Mutating a nanobody against an Anaeromyxobacter Fido domain-containing protein

The target, a Fido domain-containing protein from Anaeromyxobacter: MRSRYLDIDDRTQDLAELLRDRPAIAQDFTRMYELSWIYHDSALEGVVYSGQEIEVALAGQMLAEAGSMAMFRDIRNAKAAVEVVRAEASAKKLKITLPLVKQLNAALHAGNEARANADFRKDIPLHRAYFHEIVQPAQIPAQLAAVLELCETADFKAAHPIQRASRLQHGFMHVYPYTEGSGRIARLLANLILLHEGYQPCVIHTIDRQRYYESLKLAEPALRELMMDSMENALTSAEKYCREAAAAHRKLAR

The starting nanobody, numbered sequentially rather than by an antibody scheme: QVQLVESGGGVVQAGGSLRLSCAASGSTFSDYHMAWYRQAPGNVRRLVAAISSDGSTTNYEDSVRGRFTISRDNAENTVSLQMNSLKPEDTAIYYCNVDPFFLDLERALDSWGQGTQVTVSS

This is the structural model for those sequences.
């Protein structure tokens, strides 16, 4: 596994240098990556938006139809949660705290006061897509605290960032503190670690939705392998995108 | 860009079967993951099933797992959805589209077809 970490790290560094040297490409790349992040994260929850729907919602425009209101709110809330993650990732020292978890929940459910201010779940939701075990409601406060405290331990901080992100996501999904949105928060927290350490976000693709939920029934390394596969695939696409954009830019400049 | 035409919908009794087909125009069809989606009236569009570009990996929504089968034929530029044991809650307009690779999102997402209506009577 060491060679996969080194390969991802080397490719991540090479991509970062390319983007730093090409600001116009970097701007388009960052926008496109974020659209993909919002799209696939929603699709993991079973909801699929078009690119036009996402772009219109993020531009602040409103489609006229009544059914569009919930969609626009969901997309804008996802963007707001991503912005919370980006702001926290820019901090010199990373802190993953209960207030941050509550802040992410509130952002994801803005406009739905009951969910934005929700207490932790009081029952075991039925999860037909995946059978992973989650803690009993009475254990949520203690178990969530334990997952967050793990992030402060020396052993956790010494692990590779991908392993840290995977352990946090896997542990958070085992706790599953909210009836709605726990999966989105888990993935946002994992990407907080990755962004803080200079990686692009891990975007688990919709084709891997079944594998994702099956991995939650297993020990953490299964999720970690999926995350590495997802990050490698994203790097391959990013490298191609940037090469093609650079070639197109040179032709126009001539 | 890619043009997508869905067919095979219709009215069927609960417990029945339908096979949907999606024809794609374009020589690069085999480069894309493909998916079936559905939209019931007043609801958002939801993923039903997805298949990788080479056909080796599939993914299904929970409510259709074991009842629906997605498949593709890259030589014919088609993707199909075999729907068995149909239920009234499967009633929707079904669409096929690219399940976009990372960073291909803008090139793919505006290629929605007209869809094909599936109505399951109880």
């Amino acid at each position: 596994m060491r060679s996969r970490y080194l390969d991802i790290d080397d490719r991540t560094q090479d991509l970062a240098e390319l983007l730093r040297d090409r600001p116009a490409i970097a701007q388009d790349f960052t926008r496109m990556y974020e659209l993909s992040w919002i799209y696939h994260d929603s699709a993991l929850e079973g909801v699929v938006y078009s690119g036009q729907e996402i772009e219109v919602a993020l531009a602040g425009q409103m489609l006229a139809e009544a059914g569009s209101m919930a969609m626009f709110r969901d997309i804008r809330n996802a963007k707001a949660a991503v912005e919370v993650v980006r702001a926290e990732a820019s901090a010199k020292k990373l802190k993953i705290t209960l207030p941050l978890v509550k802040q992410l929940n509130a952002a994801l459910h803005a406009g739905n006061e009951a969910r934005a201010n929700a207490d932790f779940r009081k029952d075991i939701p039925l999860h037909r897509a995946y059978f992973h075990e989650i803690v009993q409601p009475a254990q949520i406060p203690a178990q969530l605290a334990a997952v967050l405290e793990l992030c402060e331990t020396a052993d956790f901080k010494a692990a590779h960032p991908i392993q840290r992100a995977s352990r946090l996501q896997h542990g958070f999904m085992h706790v599953y503190p909210y009836t709605e949105g726990s999966g989105r928060i888990a993935r946002l927290l994992a990407n907080l670690i990755l962004l803080h350490e200079g990686y692009q976000p891990c975007v688990i693709h919709t084709i891997d939705r079944q594998r994702y939920y099956e991995s939650l029934k297993l020990a953490e390394p299964a999720l970690r392998e999926l995350m590495m596969d997802s990050m490698e695939n994203a790097l391959t696409s990013a490298e191609k995108y940037c090469r093609e954009a650079a070639a197109a830019h040179r032709k126009l400049a001539r | 860009q890619v043009q997508l035409v869905e067919s095979g919908g219709g009215v069927v009794q609960a417990g029945g079967s339908l096979r949907l087909s999606c024809a794609a125009s374009g020589s690069t069809f085999s480069d894309y993951h493909m998916a079936w989606y559905r939209q019931a009236p007043g609801n958002v569009r939801r993923l039903v099933a997805a298949i990788s570009s080479d056909g080796s990996t599939t993914n299904y929504e929970d409510s259709v797992r074991g009842r629906f089968t997605i498949s593709r034929d890259n030589a014919e530029n088609t993707v199909s959805l075999q729907m068995n044991s149909l239920k009234p809650e499967d009633t929707a307009i079904y669409y096929c589209n690219v399940d976009p690779f990372f960073l291909d999102l803008e090139r793919a997402l505006d290629s929605w077809g007209q869809g094909t209506q599936v109505t399951v009577s109880s």

Every structure and outcome here reflects a computer model's view of the interface, and none comes from a laboratory measurement.

1. Problem: The first round mutates F to D at position 101 in CDR3, where F101 only grazes the target's H205. Is the variant expected to keep, gain or lose binding? Solution: It is predicted to gain a great deal. D101 merely brushes target H40 and H205, and polar links elsewhere to target R31, H40 and Q210 disappear, so the contacts do not explain the gain. A charged group may suit this loosely packed site better than a greasy ring. The variant becomes the parent sequence, the base for further mutations.

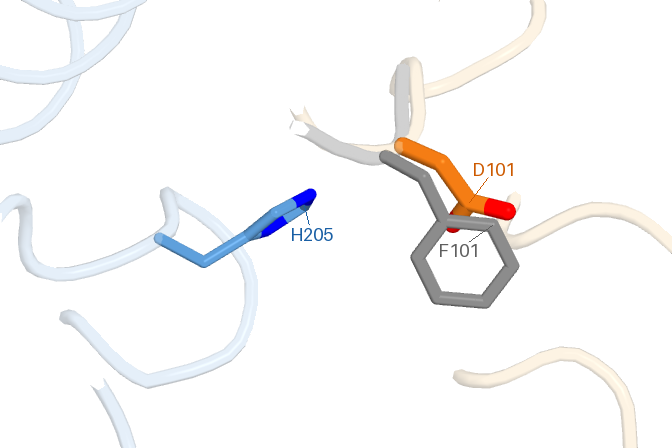
F to D at position 101, with the old side chain gray, the new one orange and target H205 blue. Only one of the repeated predictions is pictured each time, with dashes for its possible hydrogen bonds; a bond that most other predictions lack is treated as absent in the text.

2. Problem: CDR3 residue L109 rests against target G51. Do the predictions recommend L to V at position 109? Solution: It is optional, as modelled binding seems unaffected. V109 leans on target S50 instead, apparently a fair exchange. The parent sequence stays.

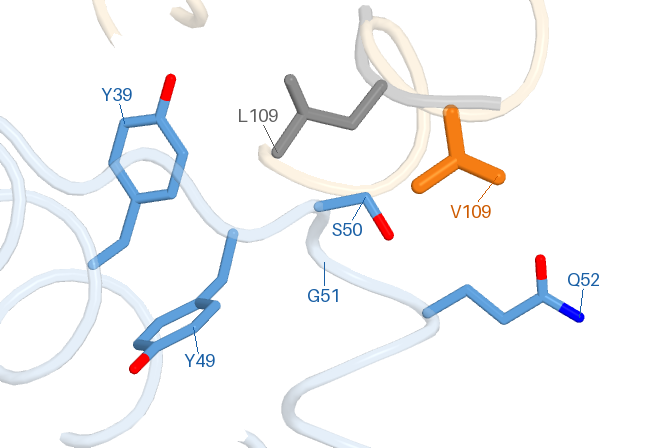
L to V at position 109, with target Y39, S50 and G51.

3. Problem: N59 in CDR2 hydrogen-bonds to the backbone of target T206 and touches target Q210. Does N to F at position 59 weaken predicted binding? Solution: Yes, severely. F59 meets target Y130, R209 and Q210 but cannot make the hydrogen bond, and the backbone link between binder L47 and target G46 also goes. The ring probably crowds a site suited to a small polar group, and the mutation is dropped.

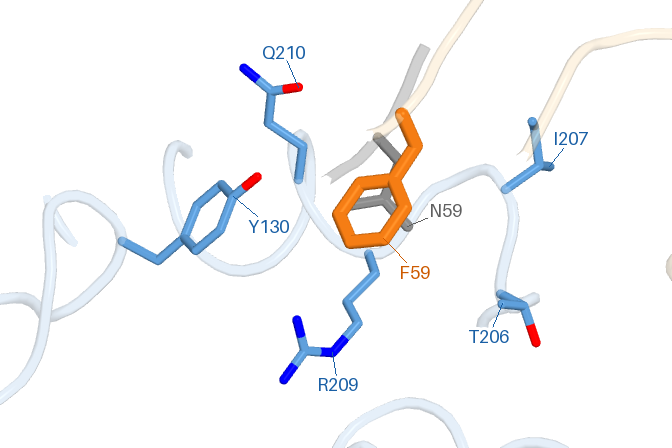
N to F at position 59, with target Y130, T206, R209 and Q210.

4. Problem: D99 in CDR3 lies against target T206. Is D to E at position 99 predicted to strengthen or weaken binding? Solution: Neither; predicted binding stays about the same. E99 keeps that contact and adds a hydrogen bond to target Y39, so the longer acid seems to fit without paying off. The parent sequence keeps D99.

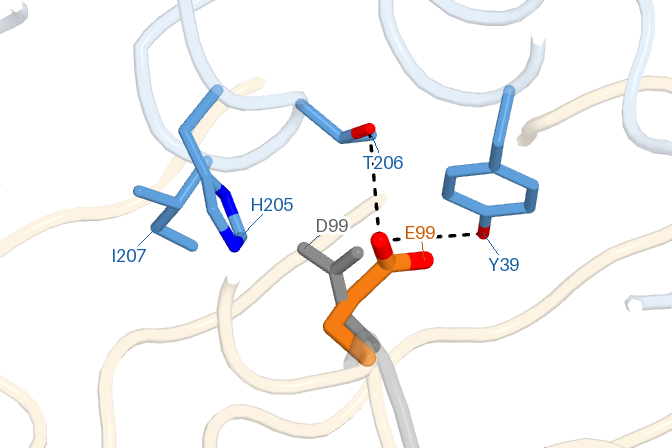
D to E at position 99, with target Y39 and T206.

5. Problem: Suppose D to G at position 110 is present, removing a CDR3 side chain that has no lasting target contact. Would the model see a poorer binder? Solution: No, it predicts one about as good. G110 likewise makes no stable contact, suggesting there is little to lose here. The mutation is not kept.

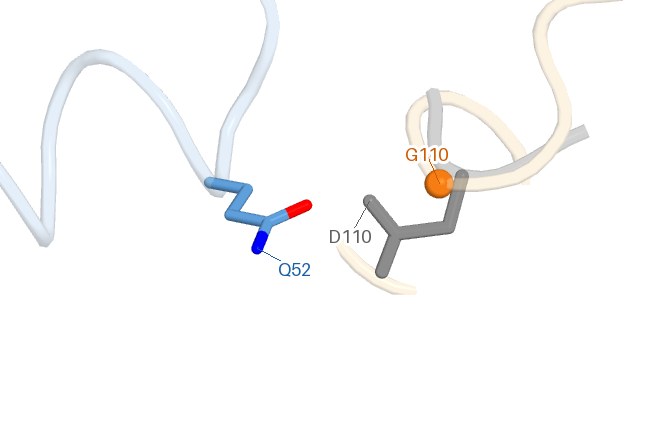
D to G at position 110, with target Q52.

6. Problem: P100 in CDR3 sits against target Y39, and its backbone hydrogen-bonds to target H205. Is it true that P to E at position 100 leaves predicted binding unaffected? Solution: Yes, essentially. E100 still touches Y39, while its backbone bond switches to target H40. The proline ring therefore seems dispensable, though the parent sequence retains it.

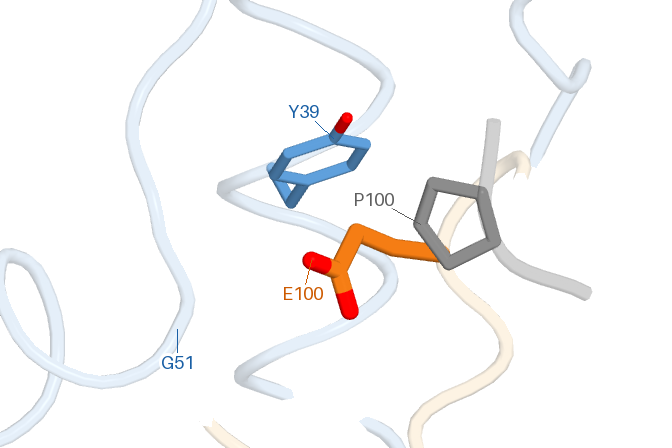
P to E at position 100, with target Y39 and G51.

7. Problem: F102 in CDR3 nestles among target Y33, S36, V203, A234 and S237. Is F to R at position 102 expected to keep, gain or lose binding? Solution: A large loss is predicted. R102 gives up that packing and only skims target H205, while binder L103 loses contacts with target M32 and S36. This partly hydrophobic pocket probably cannot repay the cost of burying a charge. F102 stays.

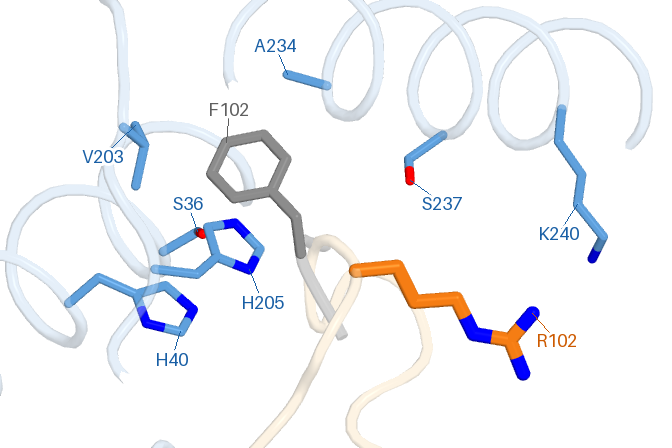
F to R at position 102, with target S36, V203, H205, A234 and S237.

8. Problem: Binder D99 rests on target T206. Do the predictions support adopting D to Y at position 99? Solution: No; it badly undermines modelled binding. Y99 touches target H205, T206 and I207 and hydrogen-bonds to T206, but framework R45 loses its backbone pairing with target V48 and its salt bridge to target E53. The bulky ring may lever the framework away, so local gains come at a distant cost. The parent sequence is unchanged.

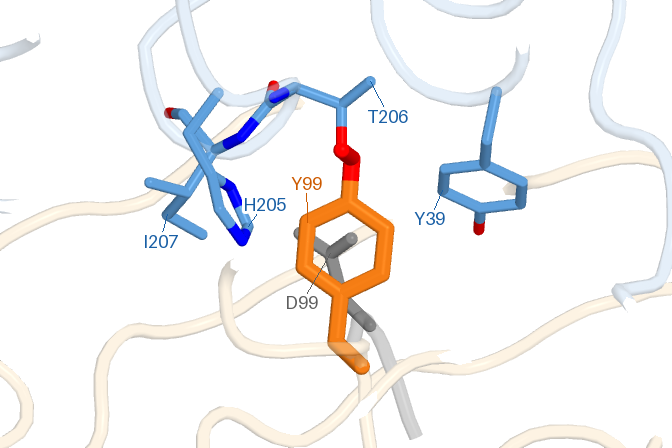
D to Y at position 99, with target H205, T206 and I207.

9. Problem: Binder N59 bonds to the backbone of target T206 and lies against target Q210. Does N to H at position 59 weaken computed binding? Solution: Yes, greatly. H59 contacts target R209 and Q210, bonding to the Q210 backbone instead, and binder S52 leaves target I207. Since a polar ring fares poorly just as phenylalanine does, asparagine's size and bonding geometry probably matter more than polarity alone. N59 stays.

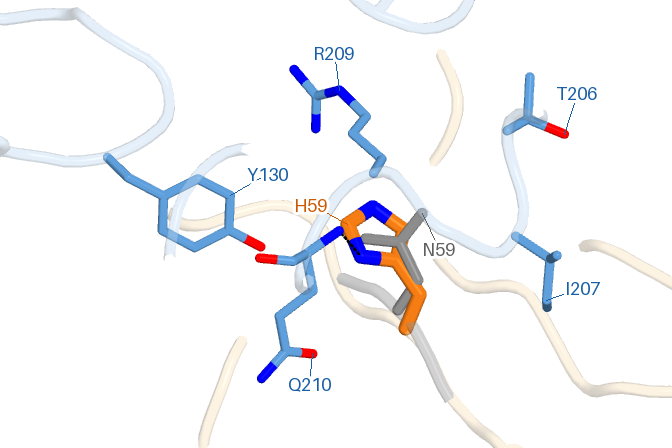
N to H at position 59, with target T206, I207, R209 and Q210.

10. Problem: H33 in CDR1 presses against target I207. Is H to E at position 33 predicted to strengthen or weaken binding? Solution: It is predicted to weaken it sharply. E33 still reaches I207, but although some contacts form elsewhere, binder R45, L47 and S52 lose links to target E53, G46 and I207, respectively. A carboxylate beside a hydrophobic side chain may unsettle the whole fit. The mutation is discarded.

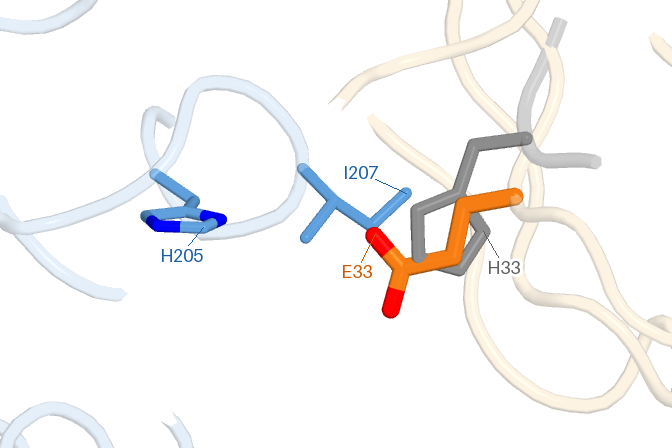
H to E at position 33, with target H205 and I207.

11. Problem: Suppose L to R at position 105 is present, replacing a CDR3 leucine that lies on target L35 and Y39. Would the modelled binder be poorer? Solution: No, it is predicted to be better. R105 reaches a different helix, lying against target Y241, bonding to its backbone and forming a salt bridge with target E244. The loop resettles, with binder F102 leaving target Y33 and V203. Arginine's reach and charge probably supply a new anchor, and this variant becomes the parent sequence.

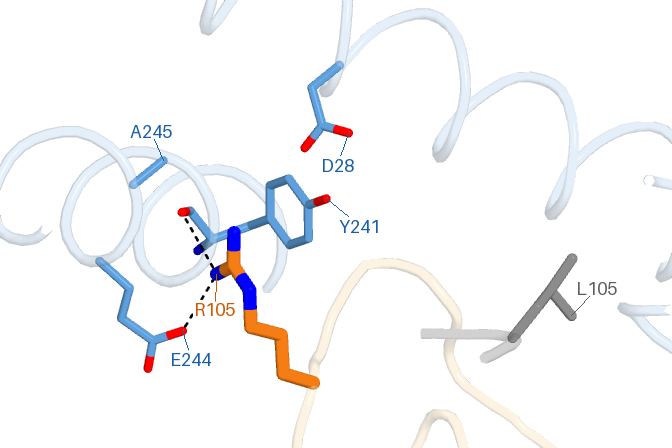
L to R at position 105, with the old binder overlaid on the new pose beside target Y241, E244 and A245.

12. Problem: This round combines D to I at position 99 with F to Y at position 102. Binder D99 now hydrogen-bonds to target T206 and the I207 backbone, while binder F102 contacts target L35, S36, Y39 and G51. Is it true that predicted binding is unaffected? Solution: No, it is expected to rise. I99 trades the hydrogen bonds for packing against the same residues. Y102 keeps the ring's contacts, adds target M32 and bonds to the G51 backbone. Either change could help, and this round cannot separate them. Both enter the parent sequence.

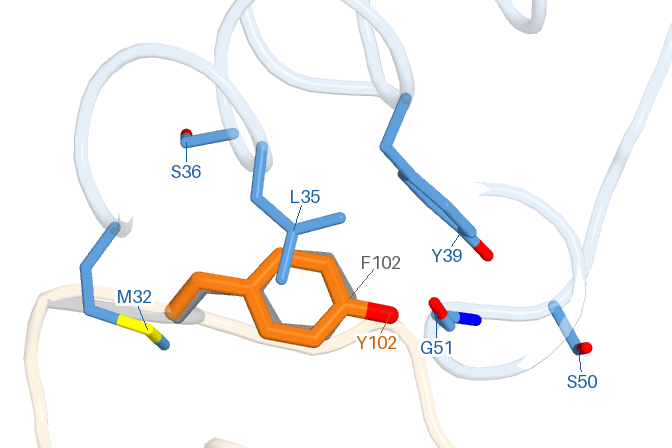
F to Y at position 102, with target M32, L35, S36, Y39 and G51.

13. Problem: Binder R105 engages target Y241 through packing and a backbone hydrogen bond, and pairs with target E244. Is R to H at position 105 expected to keep, gain or lose binding? Solution: It is predicted to keep it. H105 still lies on Y241 and hydrogen-bonds to E244, suggesting that a polar contact can stand in for the salt bridge. The parent sequence retains R105.

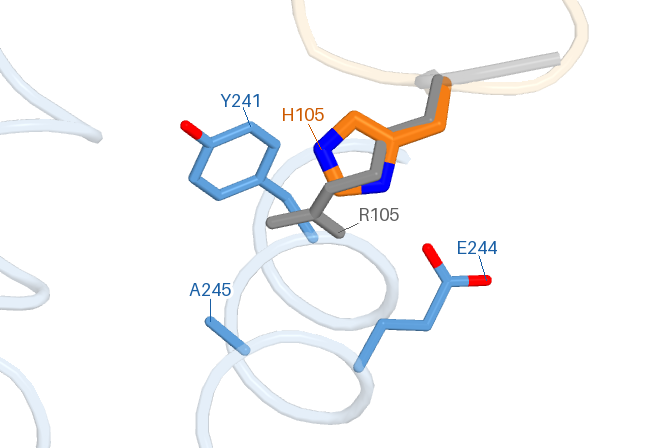
R to H at position 105, with target Y241, E244 and A245.

14. Problem: Binder I99 touches target T206 and I207. Binder Y102 contacts target M32, L35, S36, Y39 and G51, bonding to the G51 backbone. Do the predictions recommend I to L at position 99 together with Y to F at position 102? Solution: No; the pair lowers modelled binding and is dropped. Both residues keep their packing partners, but the G51 bond goes, as do links from binder P100 to target H40 and from binder D101 to target H205 and S237. Leucine's different branching, the missing hydroxyl or both may shift the loop.

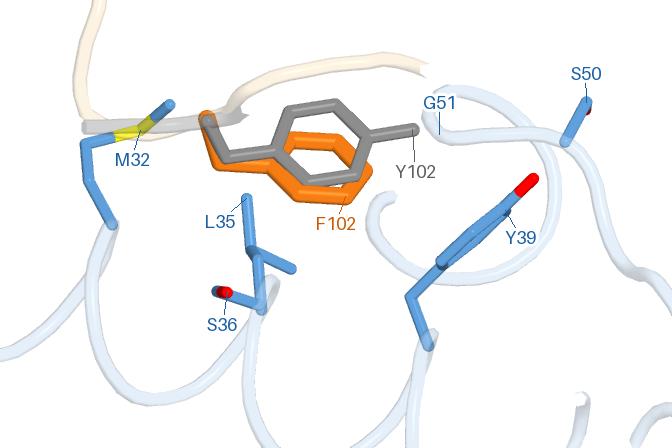
Y to F at position 102, with target M32, L35, S36, Y39 and G51.

15. Problem: T57 in CDR2 scarcely reaches target I207, while binder Y102 sits among target M32, L35, S36 and Y39 and bonds to target G51. Does T to I at position 57, with Y to F at position 102, weaken predicted binding? Solution: No, it looks unaffected. I57 remains marginal, and F102 keeps the packing without the hydrogen bond. Unless I57 compensates, the hydroxyl matters little, which points to position 99 in rounds 12 and 14 without proving its role. Neither mutation is kept.

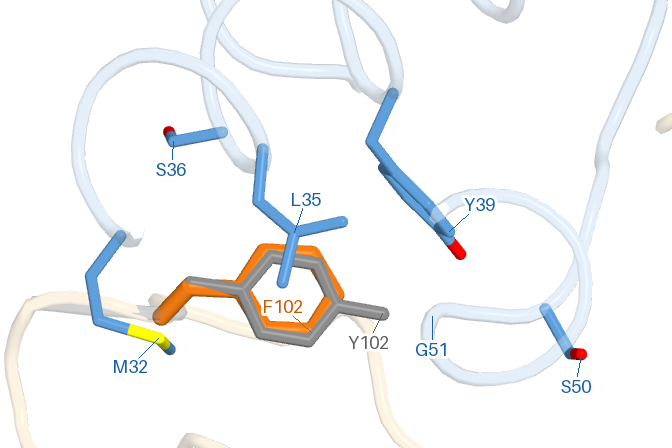
Y to F at position 102, shown among target M32, L35, Y39 and G51.

16. Problem: L103 in CDR3 contacts target F29, M32, Y33 and S237. Is L to I at position 103 predicted to strengthen or weaken binding? Solution: Neither; the prediction hardly moves. I103 exchanges target F29 for A234 and A238 and keeps the rest, so this largely hydrophobic patch seems to accept either shape. The parent sequence stays.

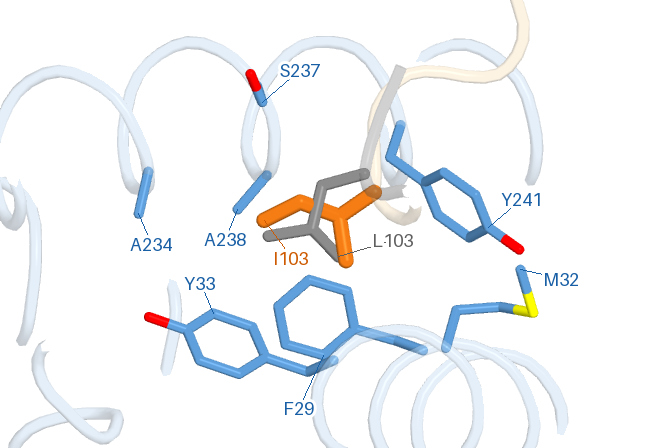
L to I at position 103, with target F29, M32, Y33, A234 and A238.

The best design comes from round 12 and is predicted to bind far better than the starting nanobody. It carries D to I at position 99, F to D at position 101, F to Y at position 102 and L to R at position 105.

Its sequence: QVQLVESGGGVVQAGGSLRLSCAASGSTFSDYHMAWYRQAPGNVRRLVAAISSDGSTTNYEDSVRGRFTISRDNAENTVSLQMNSLKPEDTAIYYCNVIPDYLDRERALDSWGQGTQVTVSS

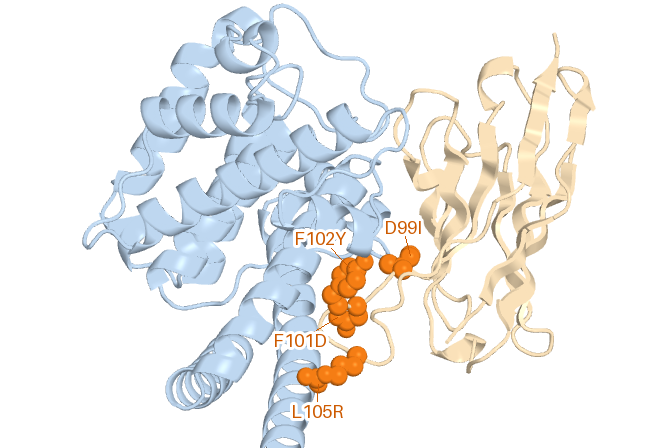
The final complex, with the target pale blue, the binder pale orange and side chains that differ from the start as orange spheres.

Against this target, the predictions favor a CDR3 that combines hydrophobic packing with polar anchors. They favor an aromatic ring, Y or F, at binder position 102 against the target helix bearing L35 and Y39, and L or I at 103 against target M32 and Y33. At binder position 105, R or H can both lie on target Y241 and engage E244. D is strongly preferred to F at 101, where it ends up touching target H205 and bonding to S237. I appears to suit position 99 beside target T206 and I207, although it is never tested alone.

The predictions also favor keeping binder H33 and N59 by the target's T206 and I207 loop, and preserving the hold of framework R45 and L47 on target G46, V48 and E53, which frays in several of the largest losses. Binder positions 57, 100, 109 and 110 seem tolerant in the sequences where they are tried. The changes predicted to be most harmful are an acid at 33, a ring at 59, tyrosine at 99 and arginine at 102, even though some of them add local contacts.